# Side-chain edits in a minibinder against a DUF4160 domain-containing protein

The target is a DUF4160 domain-containing protein from Pseudomonadota.

Target sequence: MHKNLSIPTIHRFANMTIRVNVPDHRPPHVHVVMSDLRDAFVDLATLAMTSRTLRASDITDALIWIEANRAYATQIFTECNP

Starting binder sequence: SLKEVIKIALLFIKVGVNNFGISEEDAKKAIEKVKNPGVSAREIYNIVYDLLEKYGLTKDFGIPLKAFKELVEREEQ

This is the structural model for those sequences.
Amino acid sequence: MHKNLSIPTIHRFANMTIRVNVPDHRPPHVHVVMSDLRDAFVDLATLAMTSRTLRASDITDALIWIEANRAYATQIFTECNP
Amino acid sequence: SLKEVIKIALLFIKVGVNNFGISEEDAKKAIEKVKNPGVSAREIYNIVYDLLEKYGLTKDFGIPLKAFKELVEREEQ
């Protein structure tokens, strides 16, 4: 058996996913990707989102999940992007 | 449980500060009320709802807010 380590999805909603890209640059962050491929970056230190195409209201569920799971998301980012 | 209601209330308030423009002063006041001993699950929901309404955010939190209300209603049973 082999492991797939491409782009771990750390959580799924009906219309969006939360991902840790590998490789990726510091500071620690996650990506929220919509089913239509619009995306946002969420900083794991500040939990603030930035996006060219999305507003915070588009991803409120993801922002709540990330707030609740910041330590887990940071652990995954750090493990994948040493 | 009431601990879950408190946890979720604090998450909503923190997201509101970090991404939706809720002031830190208003957030601190809401957190103090949520953590006040003897506060009910319904009162906690109302504190969060009133804060979101003050900033015009009840629609922006729509689906998660509905889920939170359902949790609070289960806790009242």

All structures and binding changes described here are predictions of a computational model, not experimental observations.

## P64Q

The first candidate, P64Q, is far inferior to the starting binder by the score. Pro64, in the binder's fourth helix, rests against target Asp61 and Ile64. Glutamine keeps both neighbors, reaches target Thr60 and adds a hydrogen bond to Asp61, so the contacts alone do not explain the decline. Proline's compact ring and constrained backbone may matter more here than an added polar bond. The starting binder remains the parent sequence.

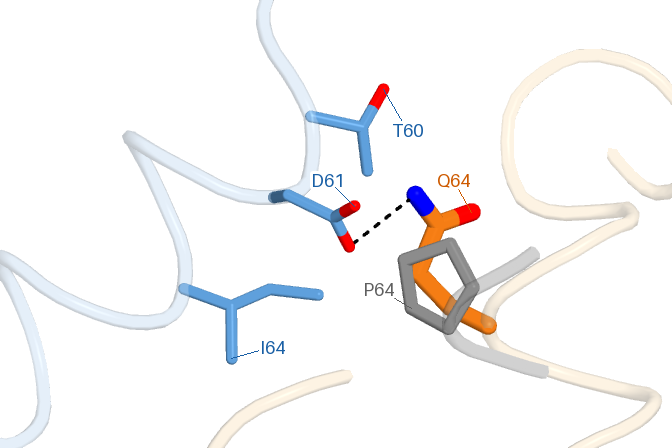
P64Q beside target Thr60, Asp61 and Ile64, with the old side chain in gray, the new one in orange and the target's residues in blue. Dashes in these pictures mark polar contacts in a single prediction; a bond that most other predictions lack is treated as absent in the text.

## V15I

By the score, V15I falls far below the parent sequence. Val15, in the binder's first helix, sits against target Leu63, Ile64 and Glu67, whereas the isoleucine candidate cannot be placed reliably on the target. Both side chains are hydrophobic and branch next to the backbone, which suggests that the site has no room for one more carbon. Valine stays.

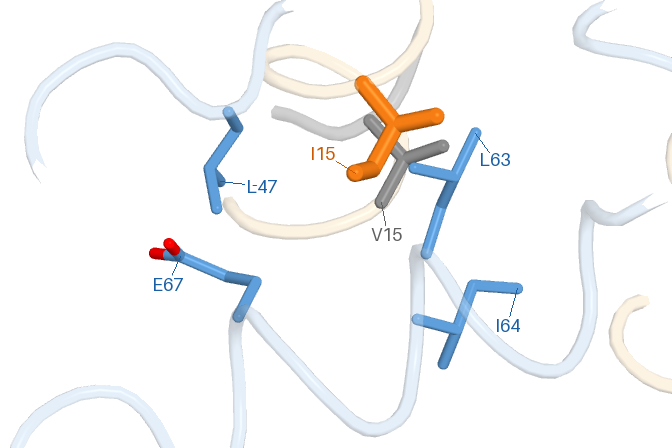
V15I among target Leu47, Leu63, Ile64 and Glu67.

## G62S

G62S gives a candidate that is greatly inferior by the score. Gly62, in the binder's fourth helix, has no lasting contact with the target, yet serine leaves the binding arrangement uncertain. No lost contact at this position accounts for the result. Glycine may permit a backbone conformation or tight internal fit on which nearby interface residues depend, and it is retained.

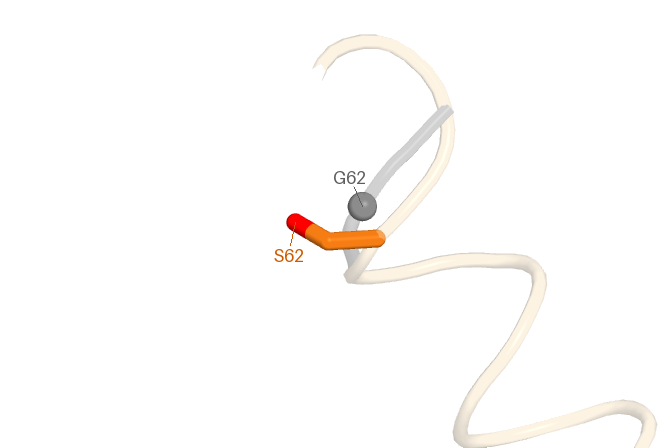
G62S, with no target residue near enough to be drawn.

## F20W

With F20W, the candidate is much inferior to the parent sequence by the score. Phe20, in the binder's first helix, lays its ring against target Ala56, Ser57, Thr60 and Leu63. With tryptophan, the model finds no dependable placement for the binder. The larger double ring, with its polar NH, may be a poor match for a surface that accommodates a plain phenyl group. The edit is dropped.

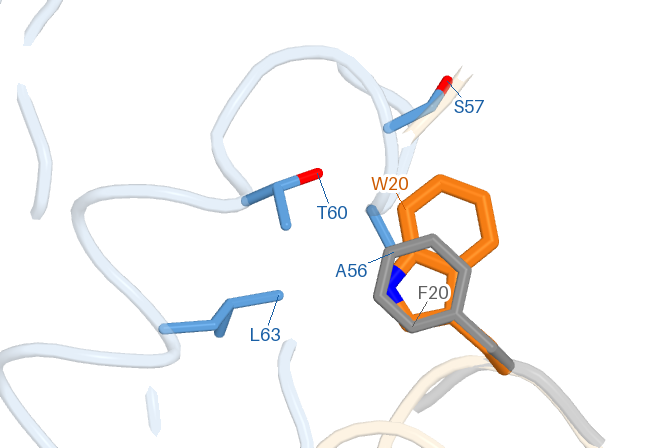
F20W, superimposed on the parent's pose, with target Ala56, Ser57, Thr60 and Leu63.

## F20H

The score places F20H far beneath the parent sequence. The binder adopts a different pose, in which His20 forms a hydrogen bond to target Glu67 and leaves the patch that phenylalanine covers. Histidine is smaller than phenylalanine, so excess bulk cannot be the whole problem at this position. A nonpolar ring of the proper shape seems to be needed, and Phe20 is kept.

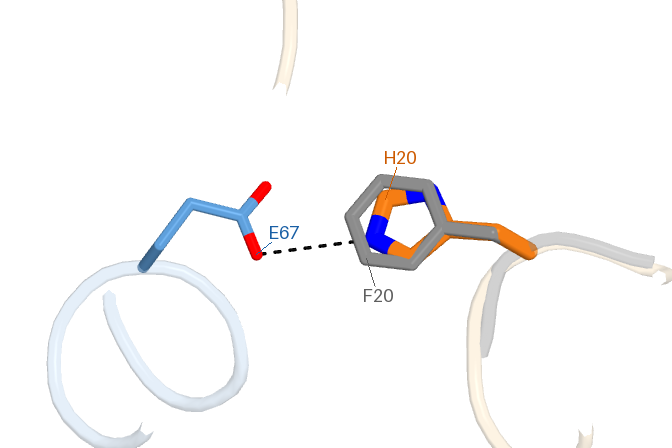
F20H and target Glu67, with the parent binder superimposed on the candidate's pose.

## K14E

K14E is inferior by the score. Lys14, in the binder's first helix, lies against target Glu67, while glutamate makes no persistent target contact and the binder's pose changes. Replacing a positive side chain with a negative one beside an acidic residue plausibly turns attraction into repulsion, although the original contact is one of packing, with no established salt bridge. The parent sequence keeps its lysine.

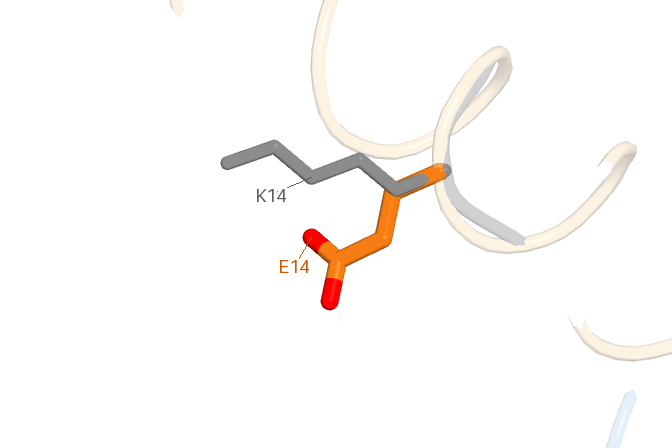
K14E, with the parent binder superimposed on the candidate's pose and no target residue within drawing range.

## I63S

I63S is superior to the parent sequence by the score. Ile63, in the binder's fourth helix, only grazes target Asp61, and serine has no steady target contact in this candidate. Elsewhere, binder Leu11 gains a contact with target Ile64. A small polar residue may suit the neighborhood of an aspartate better than a bulky hydrophobic one, letting the binder settle a little differently. This candidate becomes the parent sequence.

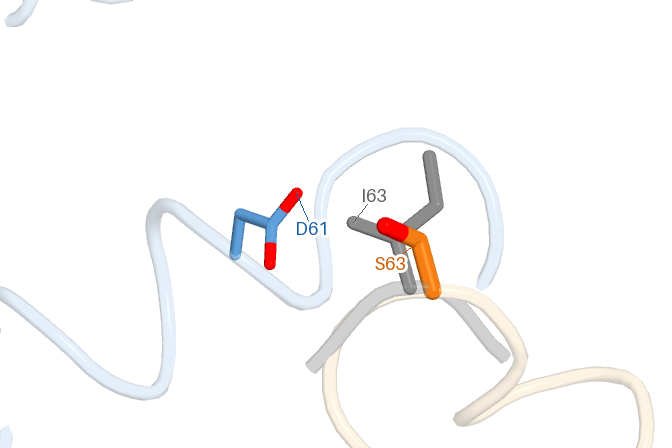
I63S next to target Asp61.

## F12I

Adding F12I yields a superior candidate by the score. Phe12, in the binder's first helix, presses on target Ile64, which the smaller isoleucine merely brushes. Meanwhile, in the fourth helix, binder Ser63 gains a hydrogen bond to target Asp61, and binder Pro64 reaches target Thr60. Easing the contact at position 12 may allow that helix to sit more snugly. The parent sequence now carries F12I+I63S.

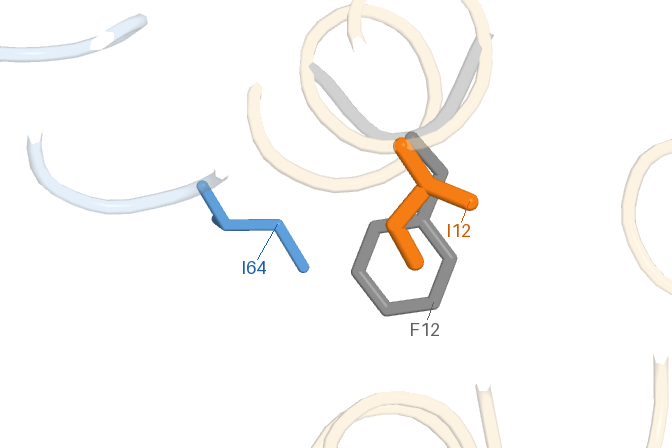
F12I next to target Ile64.

## F20R

Against this parent sequence, F20R is far inferior by the score. Binder Phe20 now covers target Ala56, Ser57 and Thr60, but the arginine candidate has no well-defined position on the target. A long, flexible, charged side chain is probably unable to reproduce the fit of a rigid hydrophobic ring. The edit is not carried forward.

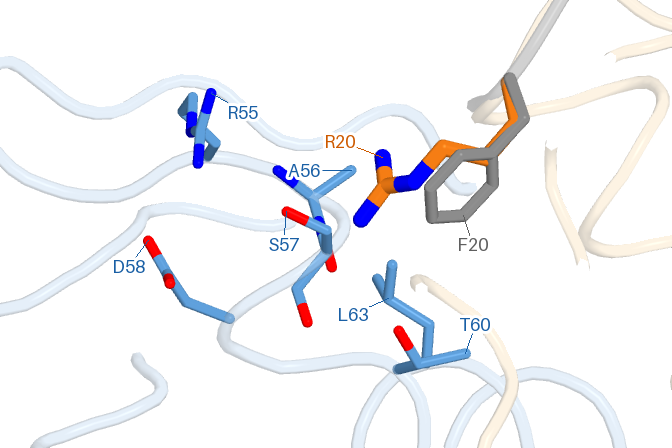
F20R, superimposed on the parent's pose, with target Arg55, Ala56, Ser57, Asp58, Thr60 and Leu63.

## F20Y

The F20Y candidate is inferior by the score, and by a wide margin. Phenylalanine's seat on target Ala56, Ser57 and Thr60 gives way to an uncertain pose, although tyrosine adds only a hydroxyl group. That group may lack either space or a hydrogen-bonding partner. Tryptophan, histidine, arginine and tyrosine all alter the shape and introduce polar atoms, so the two effects cannot be separated. Binder Phe20 remains.

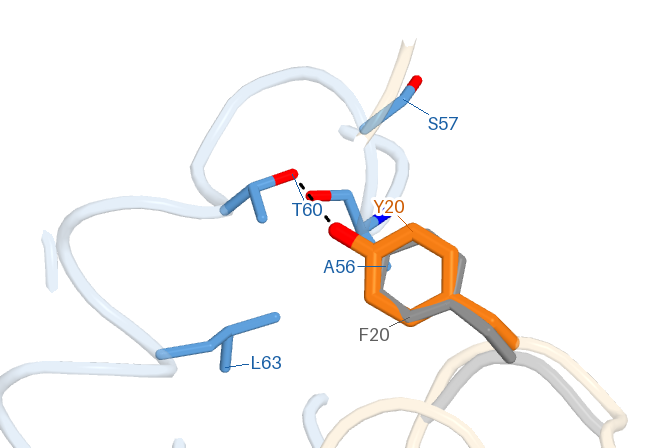
F20Y with target Ala56, Ser57, Thr60 and Leu63.

## N19D

Judged by the score, N19D is greatly inferior to the parent sequence. Asn19, in the binder's first helix, forms hydrogen bonds to the backbone of target strand residues Leu47 and Met49 and rests on target Leu63. With aspartate, no reliable complex emerges. Asparagine's amide can both donate and accept hydrogen bonds, whereas the similarly sized carboxylate only accepts them and is costly to bury. That difference probably disrupts the pairing with the strand. Asparagine is retained.

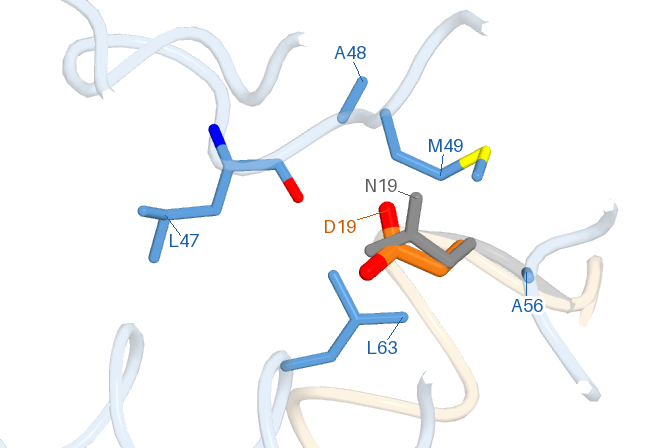
N19D, superimposed on the parent's pose, with target Leu47, Ala48, Met49, Ala56 and Leu63.

## N18V

N18V makes the candidate superior by the score. Asn18, in the binder's first helix, forms a hydrogen bond to target Glu67; valine gives this up and nestles against target Leu47 and Ala48. Binder Val15 also exchanges its contact with Glu67 for one with Leu47. Hydrophobic packing on the strand appears to be worth more than the polar bond, for which water can compete. The edit joins the parent sequence, now F12I+N18V+I63S.

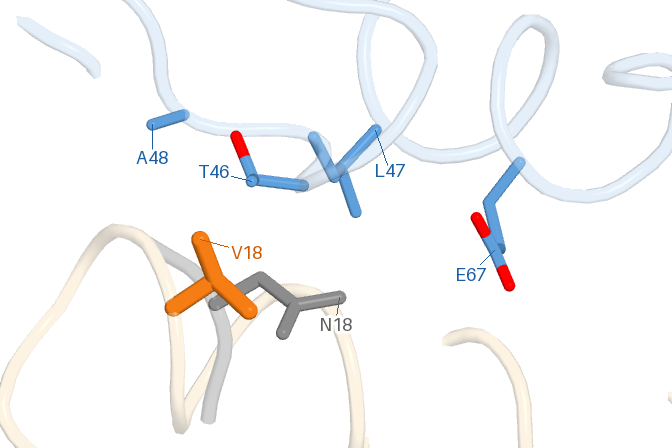
N18V with target Thr46, Leu47, Ala48 and Glu67.

## D60Q

D60Q leaves the candidate inferior to the parent sequence by the score. Asp60, in the binder's fourth helix, touches target Ser57 and uses its backbone to form a hydrogen bond with target Thr60. Glutamine preserves both interactions, so the contacts offer no explanation. Aspartate's charge or shorter reach may be helpful, and it stays in place.

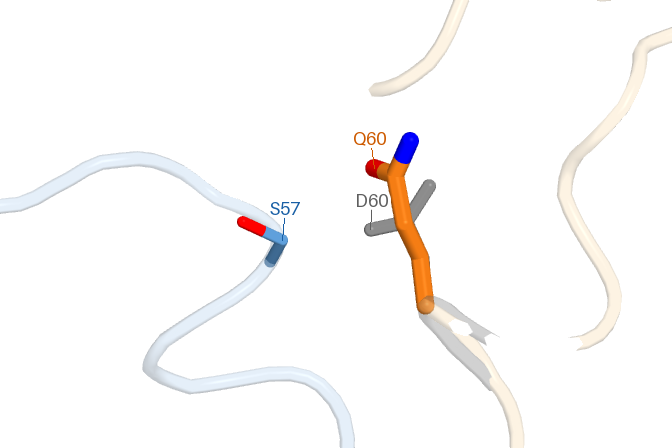
D60Q beside target Ser57.

## I12L

By the score, I12L is inferior to the parent sequence. Leucine at binder position 12 restores firm contact with target Ile64, and binder Asn19 gains packing against target Met49. However, the hydrogen bond from binder Ser63 to target Asp61 disappears, as does the contact between binder Pro64 and target Thr60. These are the same interactions that arrive with F12I. Since leucine and isoleucine are isomers, shape seems decisive: both leucine and phenylalanine lean on target Ile64, apparently at the fourth helix's expense. Ile12 is kept.

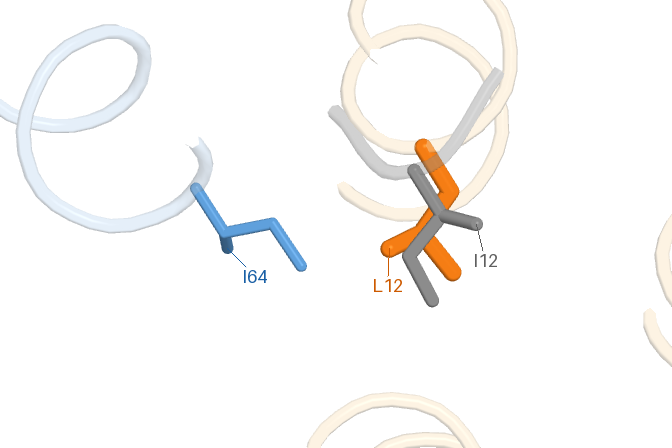
I12L next to target Ile64.

## P64L

The score marks P64L as far inferior. Binder Pro64 spans target Thr60, Asp61 and Ile64, while leucine touches only Ile64. Binder Phe61 also loses its contact with target Ile64, and binder Ser63 its hydrogen bond to target Asp61. Neither polar glutamine nor hydrophobic leucine substitutes for proline, which suggests that its ring geometry positions this whole stretch of the binder. The parent sequence is unchanged.

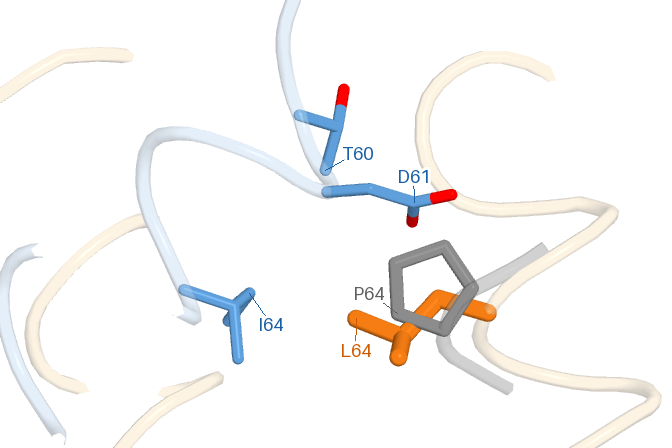
P64L with target Thr60, Asp61 and Ile64.

## N19F

N19F produces a candidate much inferior by the score. Phenylalanine at binder position 19 lies against target Leu47, Met49 and Leu63, but cannot make asparagine's hydrogen bonds to the strand backbone. Neighboring contacts go too: binder Leu11 loses target Ile64, binder Val15 loses target Leu47, and binder Val18 loses target Ala48. The ring probably displaces the first helix while leaving backbone groups unpaired, despite its hydrophobic surroundings. The edit is discarded.

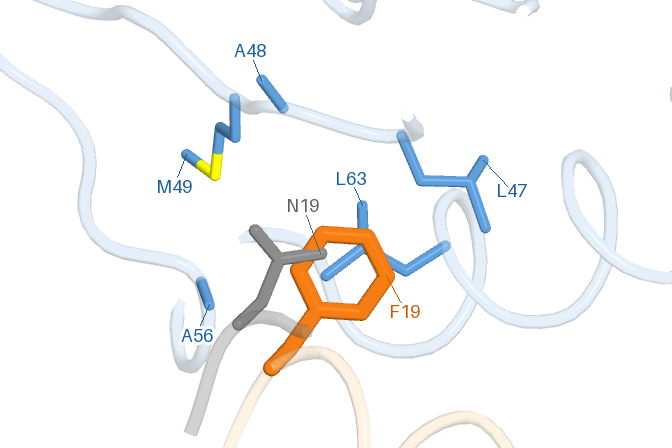
N19F among target Leu47, Ala48, Met49, Ala56 and Leu63.

## N19R

For N19R, the score shows a candidate far inferior to the parent sequence. Binder Asn19 pairs with the backbone of target Leu47 and Met49, whereas arginine leaves the pose unresolved. Arginine can donate hydrogen bonds, but it is much longer and carries a charge. Taken with aspartate and phenylalanine, it suggests that this site calls for a short, neutral amide. Asn19 stays.

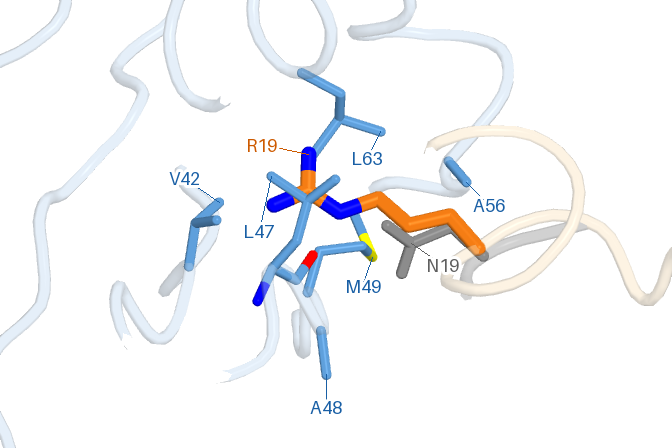
N19R, superimposed on the parent's pose, with target Val42, Leu47, Ala48, Met49, Ala56 and Leu63.

## F12I+N18V+I63S

The best design overall combines F12I+N18V+I63S. It is far superior to the starting binder by the score, and its interface is predicted with confidence.

Final binder sequence: SLKEVIKIALLIIKVGVVNFGISEEDAKKAIEKVKNPGVSAREIYNIVYDLLEKYGLTKDFGSPLKAFKELVEREEQ

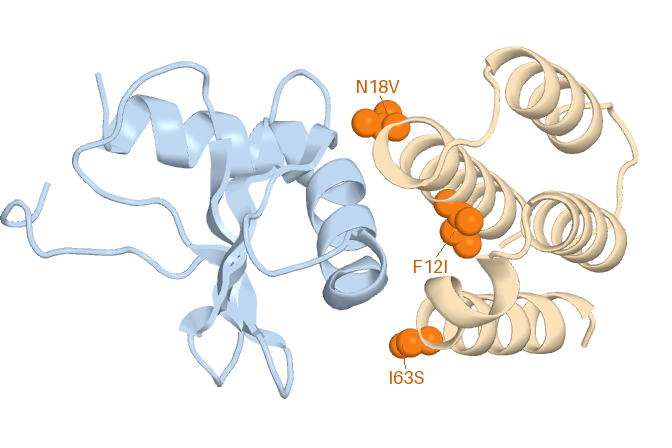
The whole final complex, with the target in pale blue, the binder in pale orange and the side chains that differ from the start as orange spheres.

## What the target asks of a binder

The predictions favor a closely fitted interface built from the binder's first and fourth helices. In the first helix, they favor an amide at position 19, where asparagine pairs with the backbone of target Leu47 and Met49, and a plain phenyl ring at position 20, over target Ala56, Ser57 and Thr60. Small hydrophobic side chains suit the neighboring sites, with binder Val15 against target Leu47, Leu63 and Ile64, and binder Val18 against target Leu47 and Ala48. Lysine is preferred to glutamate at binder position 14, beside target Glu67, and position 12 does best with an isoleucine that only skims target Ile64.

In the fourth helix, the predictions favor binder Pro64 against target Thr60, Asp61 and Ile64, a small polar binder Ser63 bonding to target Asp61, and retention of binder Asp60 and Gly62. Binder Leu11 and Phe61 also pack on target Ile64, although neither is tested by an edit.

The changes to avoid, on these predictions, are added bulk at binder position 15, a negative charge at 14, charged or bulky residues at 19, polar or larger groups at 20, and replacement of Gly62 or Pro64. An extra contact at the edited residue is no guarantee of stronger predicted binding, and the favored side chains appear to be those that let both helices sit on the target together.